Q: Which surface of the target does this binder cover? The target is a helix-turn-helix domain-containing protein from Saccharopolyspora, and the binder is a 64-residue minibinder.

Target sequence: MGVFVVCGDQRISAQRFRLLCGQRGYSYPDLARDLRKRGIVVTRSGIAELGRSPDSPVPHYAAELARVLKSSVGYLVGRDPQFLGKRFRDLYRERGCSLAALAEQLQRCRQVKVSVQYLQQLACCRNTNPRAEIVDGLAVLLATTPEYLNGCEDRPCRLGGSGRAAESGYGPVLG

Starting binder: MTEEELEKIFDPFLAFEHRLDRLMREKGASEEEIDEVMKELYKIFDEFDKMLIEVRKKRREAQQ

In silico complex, binder last:
Amino acid sequence: MGVFVVCGDQRISAQRFRLLCGQRGYSYPDLARDLRKRGIVVTRSGIAELGRSPDSPVPHYAAELARVLKSSVGYLVGRDPQFLGKRFRDLYRERGCSLAALAEQLQRCRQVKVSVQYLQQLACCRNTNPRAEIVDGLAVLLATTPEYLNGCEDRPCRLGGSGRAAESGYGPVLG
Amino acid sequence: MTEEELEKIFDPFLAFEHRLDRLMREKGASEEEIDEVMKELYKIFDEFDKMLIEVRKKRREAQQ
């Protein structure tokens, strides 16, 4: 009996790797080039395999790969979460919310005090490890989940385990 | 300006911000020095936010 190991300690998550590349606008040739500038022997096809194979072995250059992608080996192997600024930007822009309004709402509705500059750092992917209560608050305010914002889930909202999704209109905030 | 055109400008801007942050740290800039520079970039970021929010709002309204 074989079991595929996904997000195990010794494997790269192709999904997380692809999300990081998309977040930073990296092509595989550009990523390979940046790694080679750091002294890593790597080919474009080797990099592409990380994005294609569901559980590639952790390469010897994983630490430098993570550094170039402004991430961590722990995120790449599925152990640690990482906040995805692109998902955050897409959500608040689609809802028409400014970062100033979000900062105000976090304080008023969630008792979480953050500056607009702090939210800008999240949106620009400059800060990738906000505290859990900030991610929780943003998830509620943006009608999404902490798992989506942290790259652990691909669906932007959770409908629960039962078959009854809340009917739209003025449905309650699901939290 | 269309949503697609704005996004094509935003991606290079964000990449520039990341590279500037890295370069300043490599040259030994303090967090305070970096924050001062980023403060100016955040003003540009805010303008992108406003434009993208407005263009998306107009598109949604036109589709009604």

A: Two binder helices cover an arginine-rich surface, including target R24, the stretch from R89 to G96, and the stretch from Q117 to R126. Every structure and binding outcome here comes from prediction, not measurement. Each candidate is built on the best design so far, the incumbent, and compared with it.

Q: Should D35E with R56Y be considered a gain-of-binding candidate?

A: No, it is predicted to lose binding. Binder E35 keeps the salt bridge to target R126. Tyrosine at 56 rests against target R93 and E94 but cannot replace arginine's salt bridge to E94. That may contribute, though the two changes are not separated here.

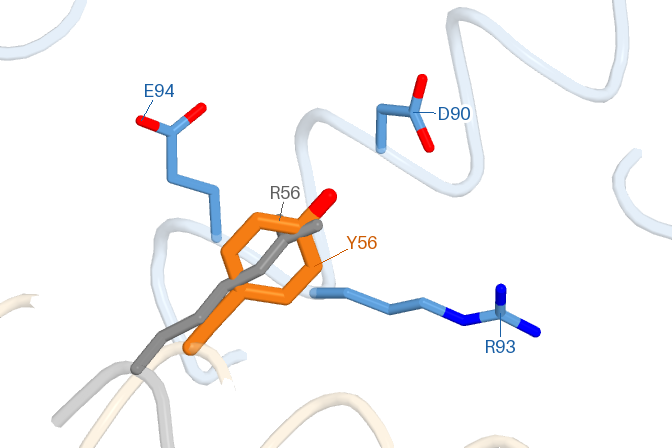
R56Y beside target D90, R93 and E94, with the old side chain gray, the new one orange and target residues blue. Dashes in these pictures mark polar contacts in a single prediction; the text follows the consensus of the predictions, so the two can differ.

Q: Does F10Y with I34L lose or gain affinity relative to the incumbent?

A: It loses a great deal of predicted affinity. In the incumbent, F10 lies against target R89, while binder I34 only grazes target R126. The candidate cannot be placed reliably on the target, so its contacts offer no explanation.

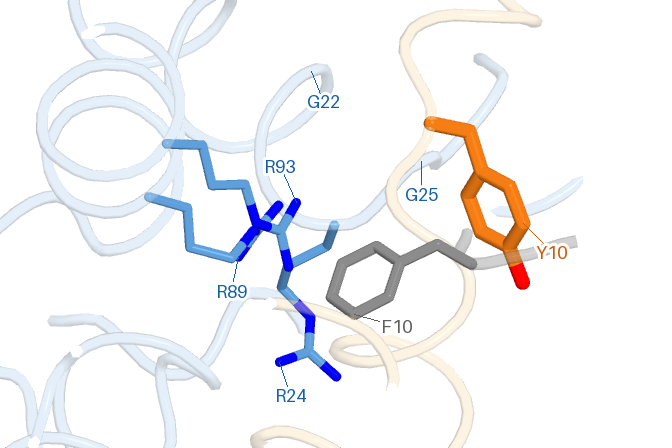
F10Y overlaid on the incumbent's pose, with target R24, R89 and R93.

Q: Will H18D with R25D let the binder engage the target more strongly?

A: No, far less strongly in the model, which finds no dependable arrangement. Aspartate at 25 might seem a good partner for nearby target R126, but binder H18 hydrogen-bonds to target R24 and the C124 backbone. Losing that histidine may outweigh any relief of charge repulsion.

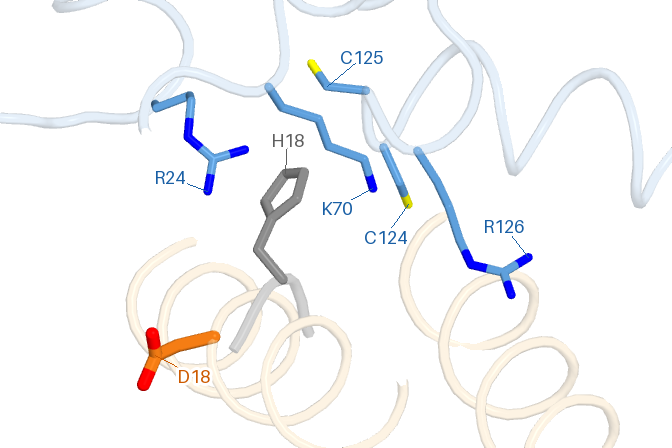
H18D overlaid on the incumbent's pose, with target R24, C124, C125 and R126.

Q: Does F45L count as a gain-of-binding change?

A: Yes, it gains predicted binding and is carried forward. Phenylalanine touches target R89, Q120, A123 and C124, whereas leucine keeps only Q120 and C124. A backbone hydrogen bond also appears between binder D35 and target Q117, so the smaller side chain may let the helix settle differently.

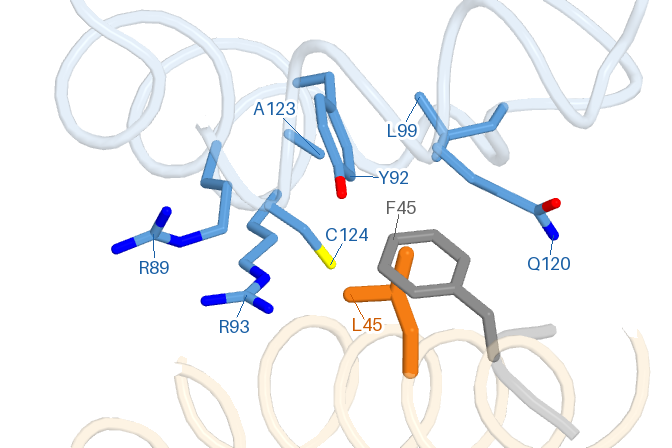
F45L among target R89, Q120, A123 and C124.

Q: Does M38F lose or gain affinity?

A: It loses heavily in the prediction. Binder M38 only brushes target Q117 and R126, and with phenylalanine no reliable pose emerges. A rigid ring could be harder to accommodate than flexible methionine, but the contacts do not establish that.

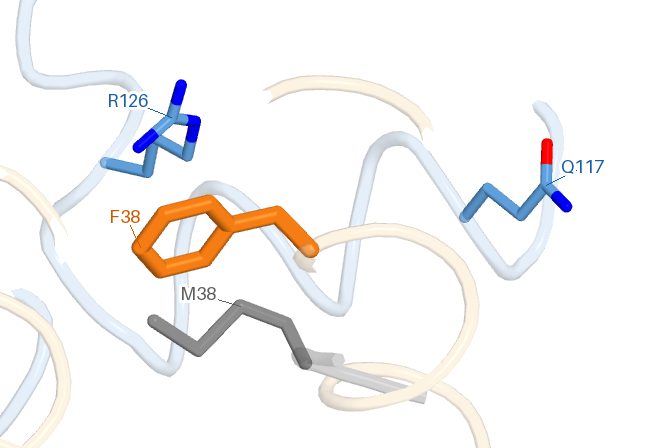
M38F near target Q117 and R126.

Q: Will L14R with R22V make the binder hold on more strongly?

A: No, it is expected to hold far less strongly, and its placement is uncertain. Binder L14 sits against target Q23 and C124, and binder R22 hydrogen-bonds to target Y26 and the R24 backbone. Adding positive charge near target arginines could hurt, as could losing those bonds.

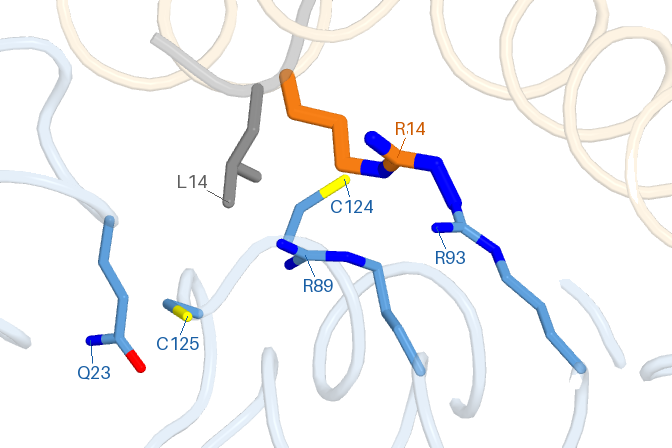
L14R with target Q23, R89, R93 and C124.

Q: Should D49Y with L52K be considered a gain in binding?

A: No, predicted binding falls sharply, with no trustworthy pose. Binder D49 hydrogen-bonds to target Y92 and forms a salt bridge with target R93, which binder L52 also touches. Removing the acid while adding a lysine plausibly makes this patch unwelcoming to that arginine.

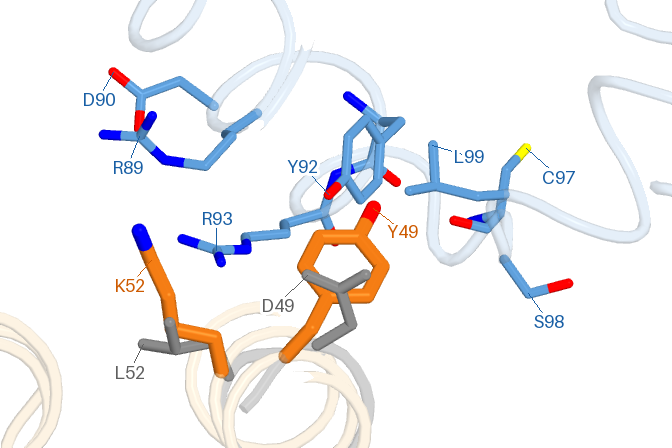
D49Y and L52K overlaid on the incumbent's pose, with target Y92 and R93.

Q: Is affinity lost or gained with L45Q and I53R?

A: Much of the computed affinity is lost, and the complex is poorly defined. Binder L45 contacts target Q120 and C124, and binder I53 contacts target R93 and G96. Both nonpolar side chains turn polar, and the new arginine may repel target R93.

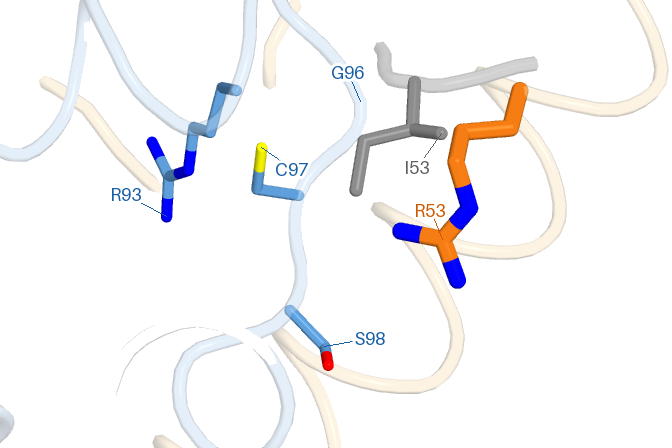
I53R near target R93, G96, C97 and S98.

Q: Will M38F together with L52F let the binder engage more strongly?

A: Yes, more strongly by prediction, and both changes join the incumbent. Binder F38 now leans on target R126, while binder F52 keeps leucine's contact with target R93. Since M38F alone fares so badly, its effect seems to depend on position 52, though the contacts do not show why.

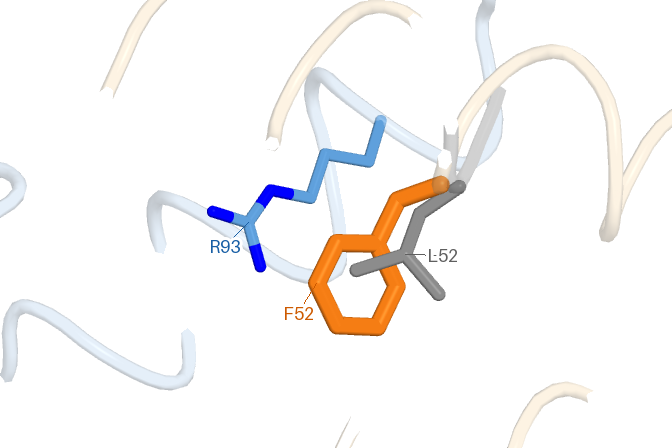
L52F beside target R93, with the old binder overlaid on the new pose.

Q: Is R22Q a gain-of-binding change?

A: No, predicted binding is neutral, so R22 stays. Glutamine gives up a hydrogen bond to target Y26 and a salt bridge to target D34, and just reaches target R38. Those bonds appear dispensable here.

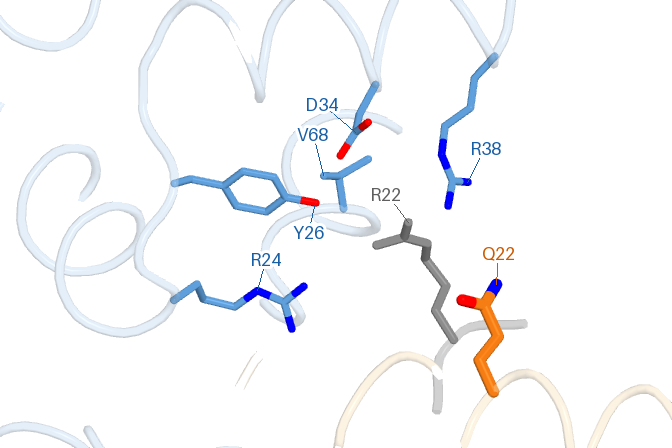
R22Q with target Y26, D34 and R38.

Q: Does R56Y on its own lose or gain affinity?

A: Neither, in the model, and the incumbent stands. Tyrosine retains packing against target R93 and E94 but loses the salt bridges to target D90 and E94. A new bridge between binder E17 and target R126 may compensate.

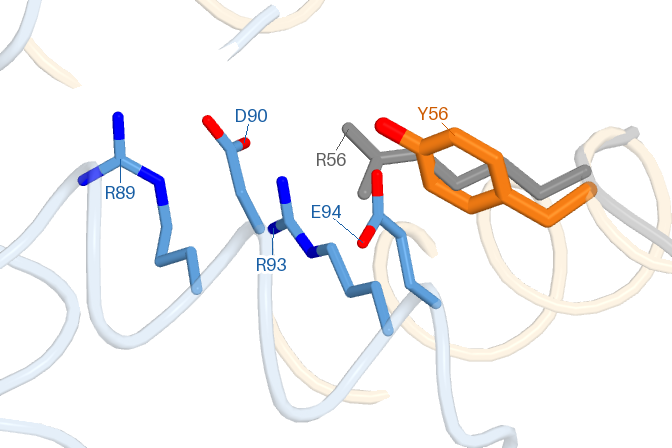
R56Y with target R89, D90, R93 and E94.

Q: Will F10M with F52D strengthen engagement?

A: No, modelled engagement is far weaker, without a convincing pose. Binder F10 and F52 rest on target R89 and R93, respectively. Aspartate could in principle pair with arginine, but it offers little surface for packing. Either change could be responsible.

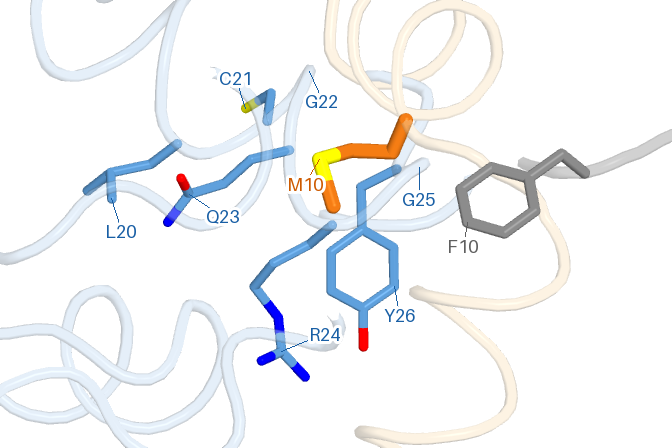
F10M overlaid on the incumbent's pose, with target residues L20 through Y26.

Q: Should L14V with L45Q be considered a gain-of-binding candidate?

A: No, it is computed to be neutral and is not kept. Both leucines contact target C124, while their replacements only skim the target. Glutamine is tolerated at 45 here, which casts suspicion on I53R in the earlier pairing, although the background differs.

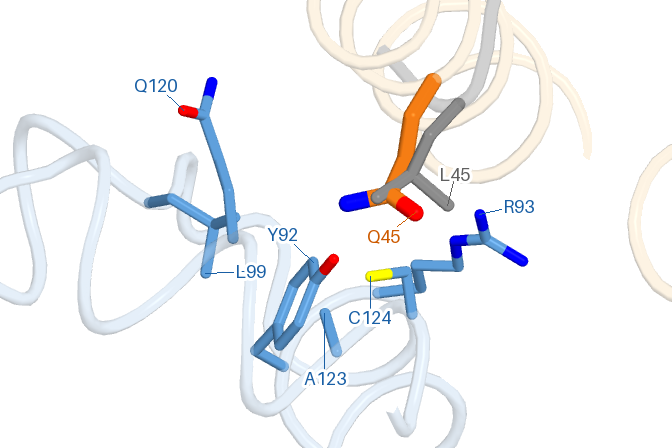
L45Q among target Y92, L99, Q120, A123 and C124.

Q: Does E17M with F52Q lose or gain affinity against the incumbent?

A: It gains predicted affinity and becomes the incumbent. Binder position 17 still touches target C124, and binder position 52 still touches target R93. Elsewhere, binder E7 gains a salt bridge to target R93, and binder H18 reaches target R126. Methionine may suit the cysteine better than glutamate does, but neither change can be credited alone.

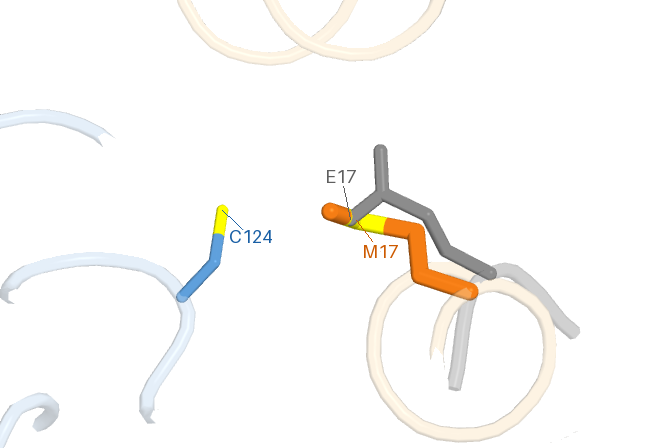
E17M beside target C124, with the old binder overlaid on the new pose.

Q: Will A15G let the binder engage more strongly?

A: No, about as strongly in the prediction, so alanine remains. Either residue makes only glancing contact with target G22 through G25, suggesting that the methyl group contributes little.

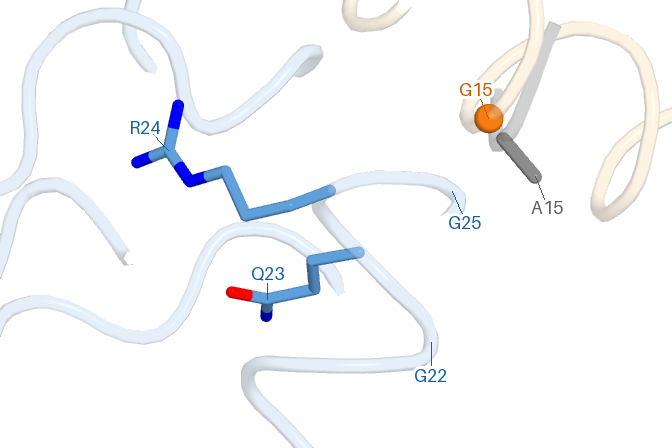
A15G alongside target G22, Q23, R24 and G25.

Q: Does H18N with R19M qualify as a gain in binding?

A: No, it loses modelled binding. Asparagine keeps the hydrogen bond to target R24 but loses histidine's contacts with target Q23, R126 and the C124 backbone. Methionine at 19 loses arginine's contact with target G25, and binder R22 loses its bonds to the backbone there. A looser hold on both target segments is a likely cause.

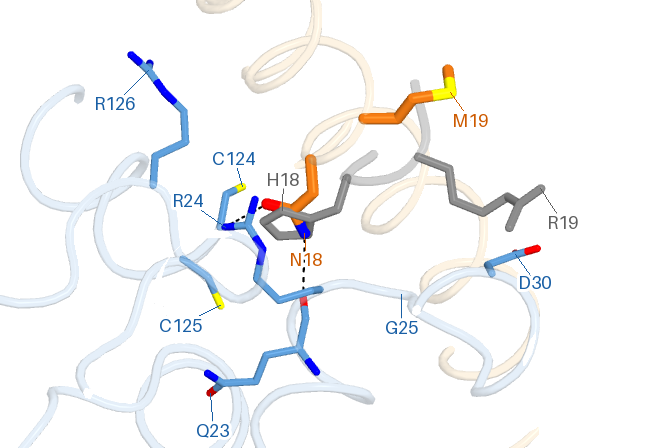
H18N and R19M with target Q23, R24, G25, C124 and R126.

Q: Does F10D lower or raise affinity?

A: Neither, by prediction, and F10 stays. Packing against target R89 gives way to salt bridges with target R89 and R93. Meanwhile binder E7 loses its bridge to target R93, and binder Y42 and L45 lose contact with target C124, so the effects may cancel.

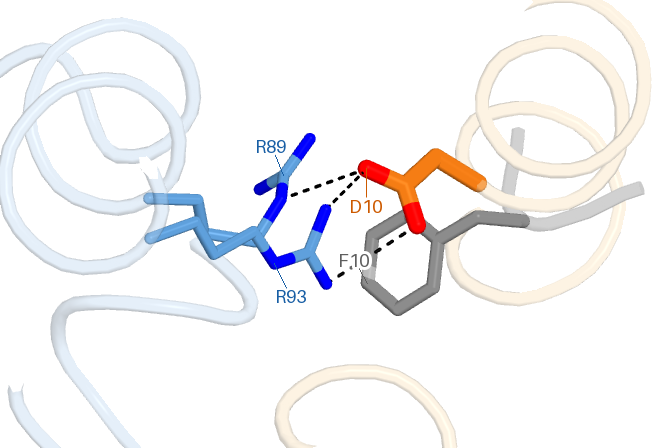
F10D with target R89 and R93.

Q: Will D21F with R56F give stronger engagement?

A: No, predicted engagement is much weaker. Both rings find contacts, binder F21 with target R126 and binder F56 with target R93 and E94, but the original side chains' salt bridges vanish. Since R56Y alone is neutral in an earlier incumbent, losing binder D21 may matter more, though that change is never isolated.

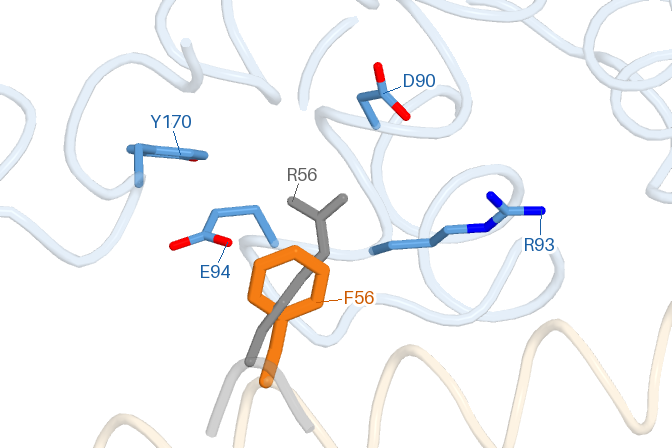
R56F near target D90, R93 and E94.

Q: Should F38M with L45F be considered a gain-of-binding candidate?

A: No, computed binding is neutral, and the incumbent is unchanged. Both changes restore starting residues. Methionine still contacts target R126, and phenylalanine adds target R89, L99 and A123 to leucine's contacts without evident benefit. The earlier gains involving these positions seem to depend on context.

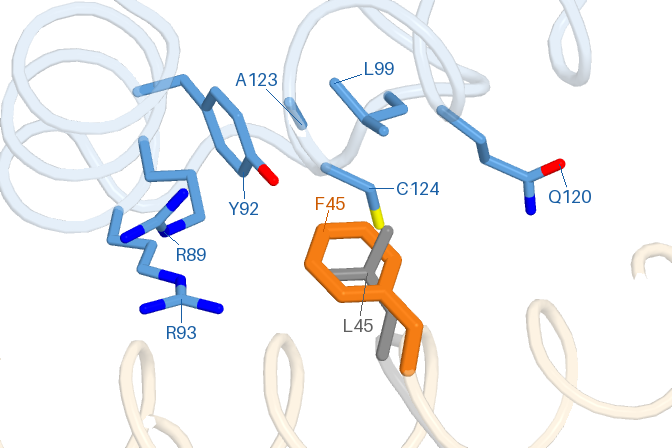
L45F among target R89, L99, Q120, A123 and C124.

Q: Which design is best overall?

A: The one carrying E17M, M38F, F45L and L52Q. It is predicted to bind far better than the start, and its interface is modelled with confidence.

Final binder: MTEEELEKIFDPFLAFMHRLDRLMREKGASEEEIDEVFKELYKILDEFDKMQIEVRKKRREAQQ

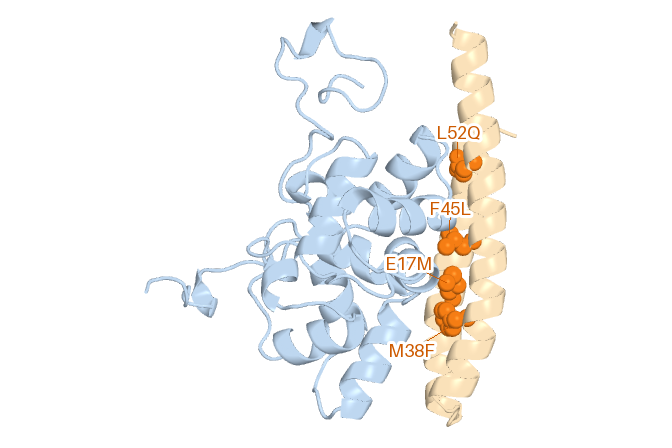
The whole final complex, with the target pale blue, the binder pale orange and side chains that differ from the start as orange spheres.

Q: What does this target want from a binder?

A: The predictions favor nonpolar packing around target C124, surrounded by polar partners for the charged surface. Binder L14, M17, Y42 and L45 supply that packing. On the first helix, the favored residues include histidine at 18, linking target R24 to the C124 backbone, and an acid at 21 facing target R126. On the second, they include an acid at 49 for target Y92 and R93, and a nonpolar side chain at 53. Support for 18, 21, 49 and 53 comes from contacts and paired changes, so their individual importance is inferred.

Binder arginines at 56, 59 and 60 pair with target E94, although tyrosine can be tolerated at 56. Binder position 52 accepts leucine, phenylalanine or glutamine against target R93, while 38 and 45 are best judged together with the rest of the sequence. Aspartate at 10, glycine at 15 and glutamine at 22 make little difference.

The predictions disfavor candidates that put positive charge at binder 14, 52 or 53, put aspartate at 52, replace H18, or trade the acids at 21 and 49 for aromatic rings. A larger side chain that touches more of the target does not necessarily improve predicted binding.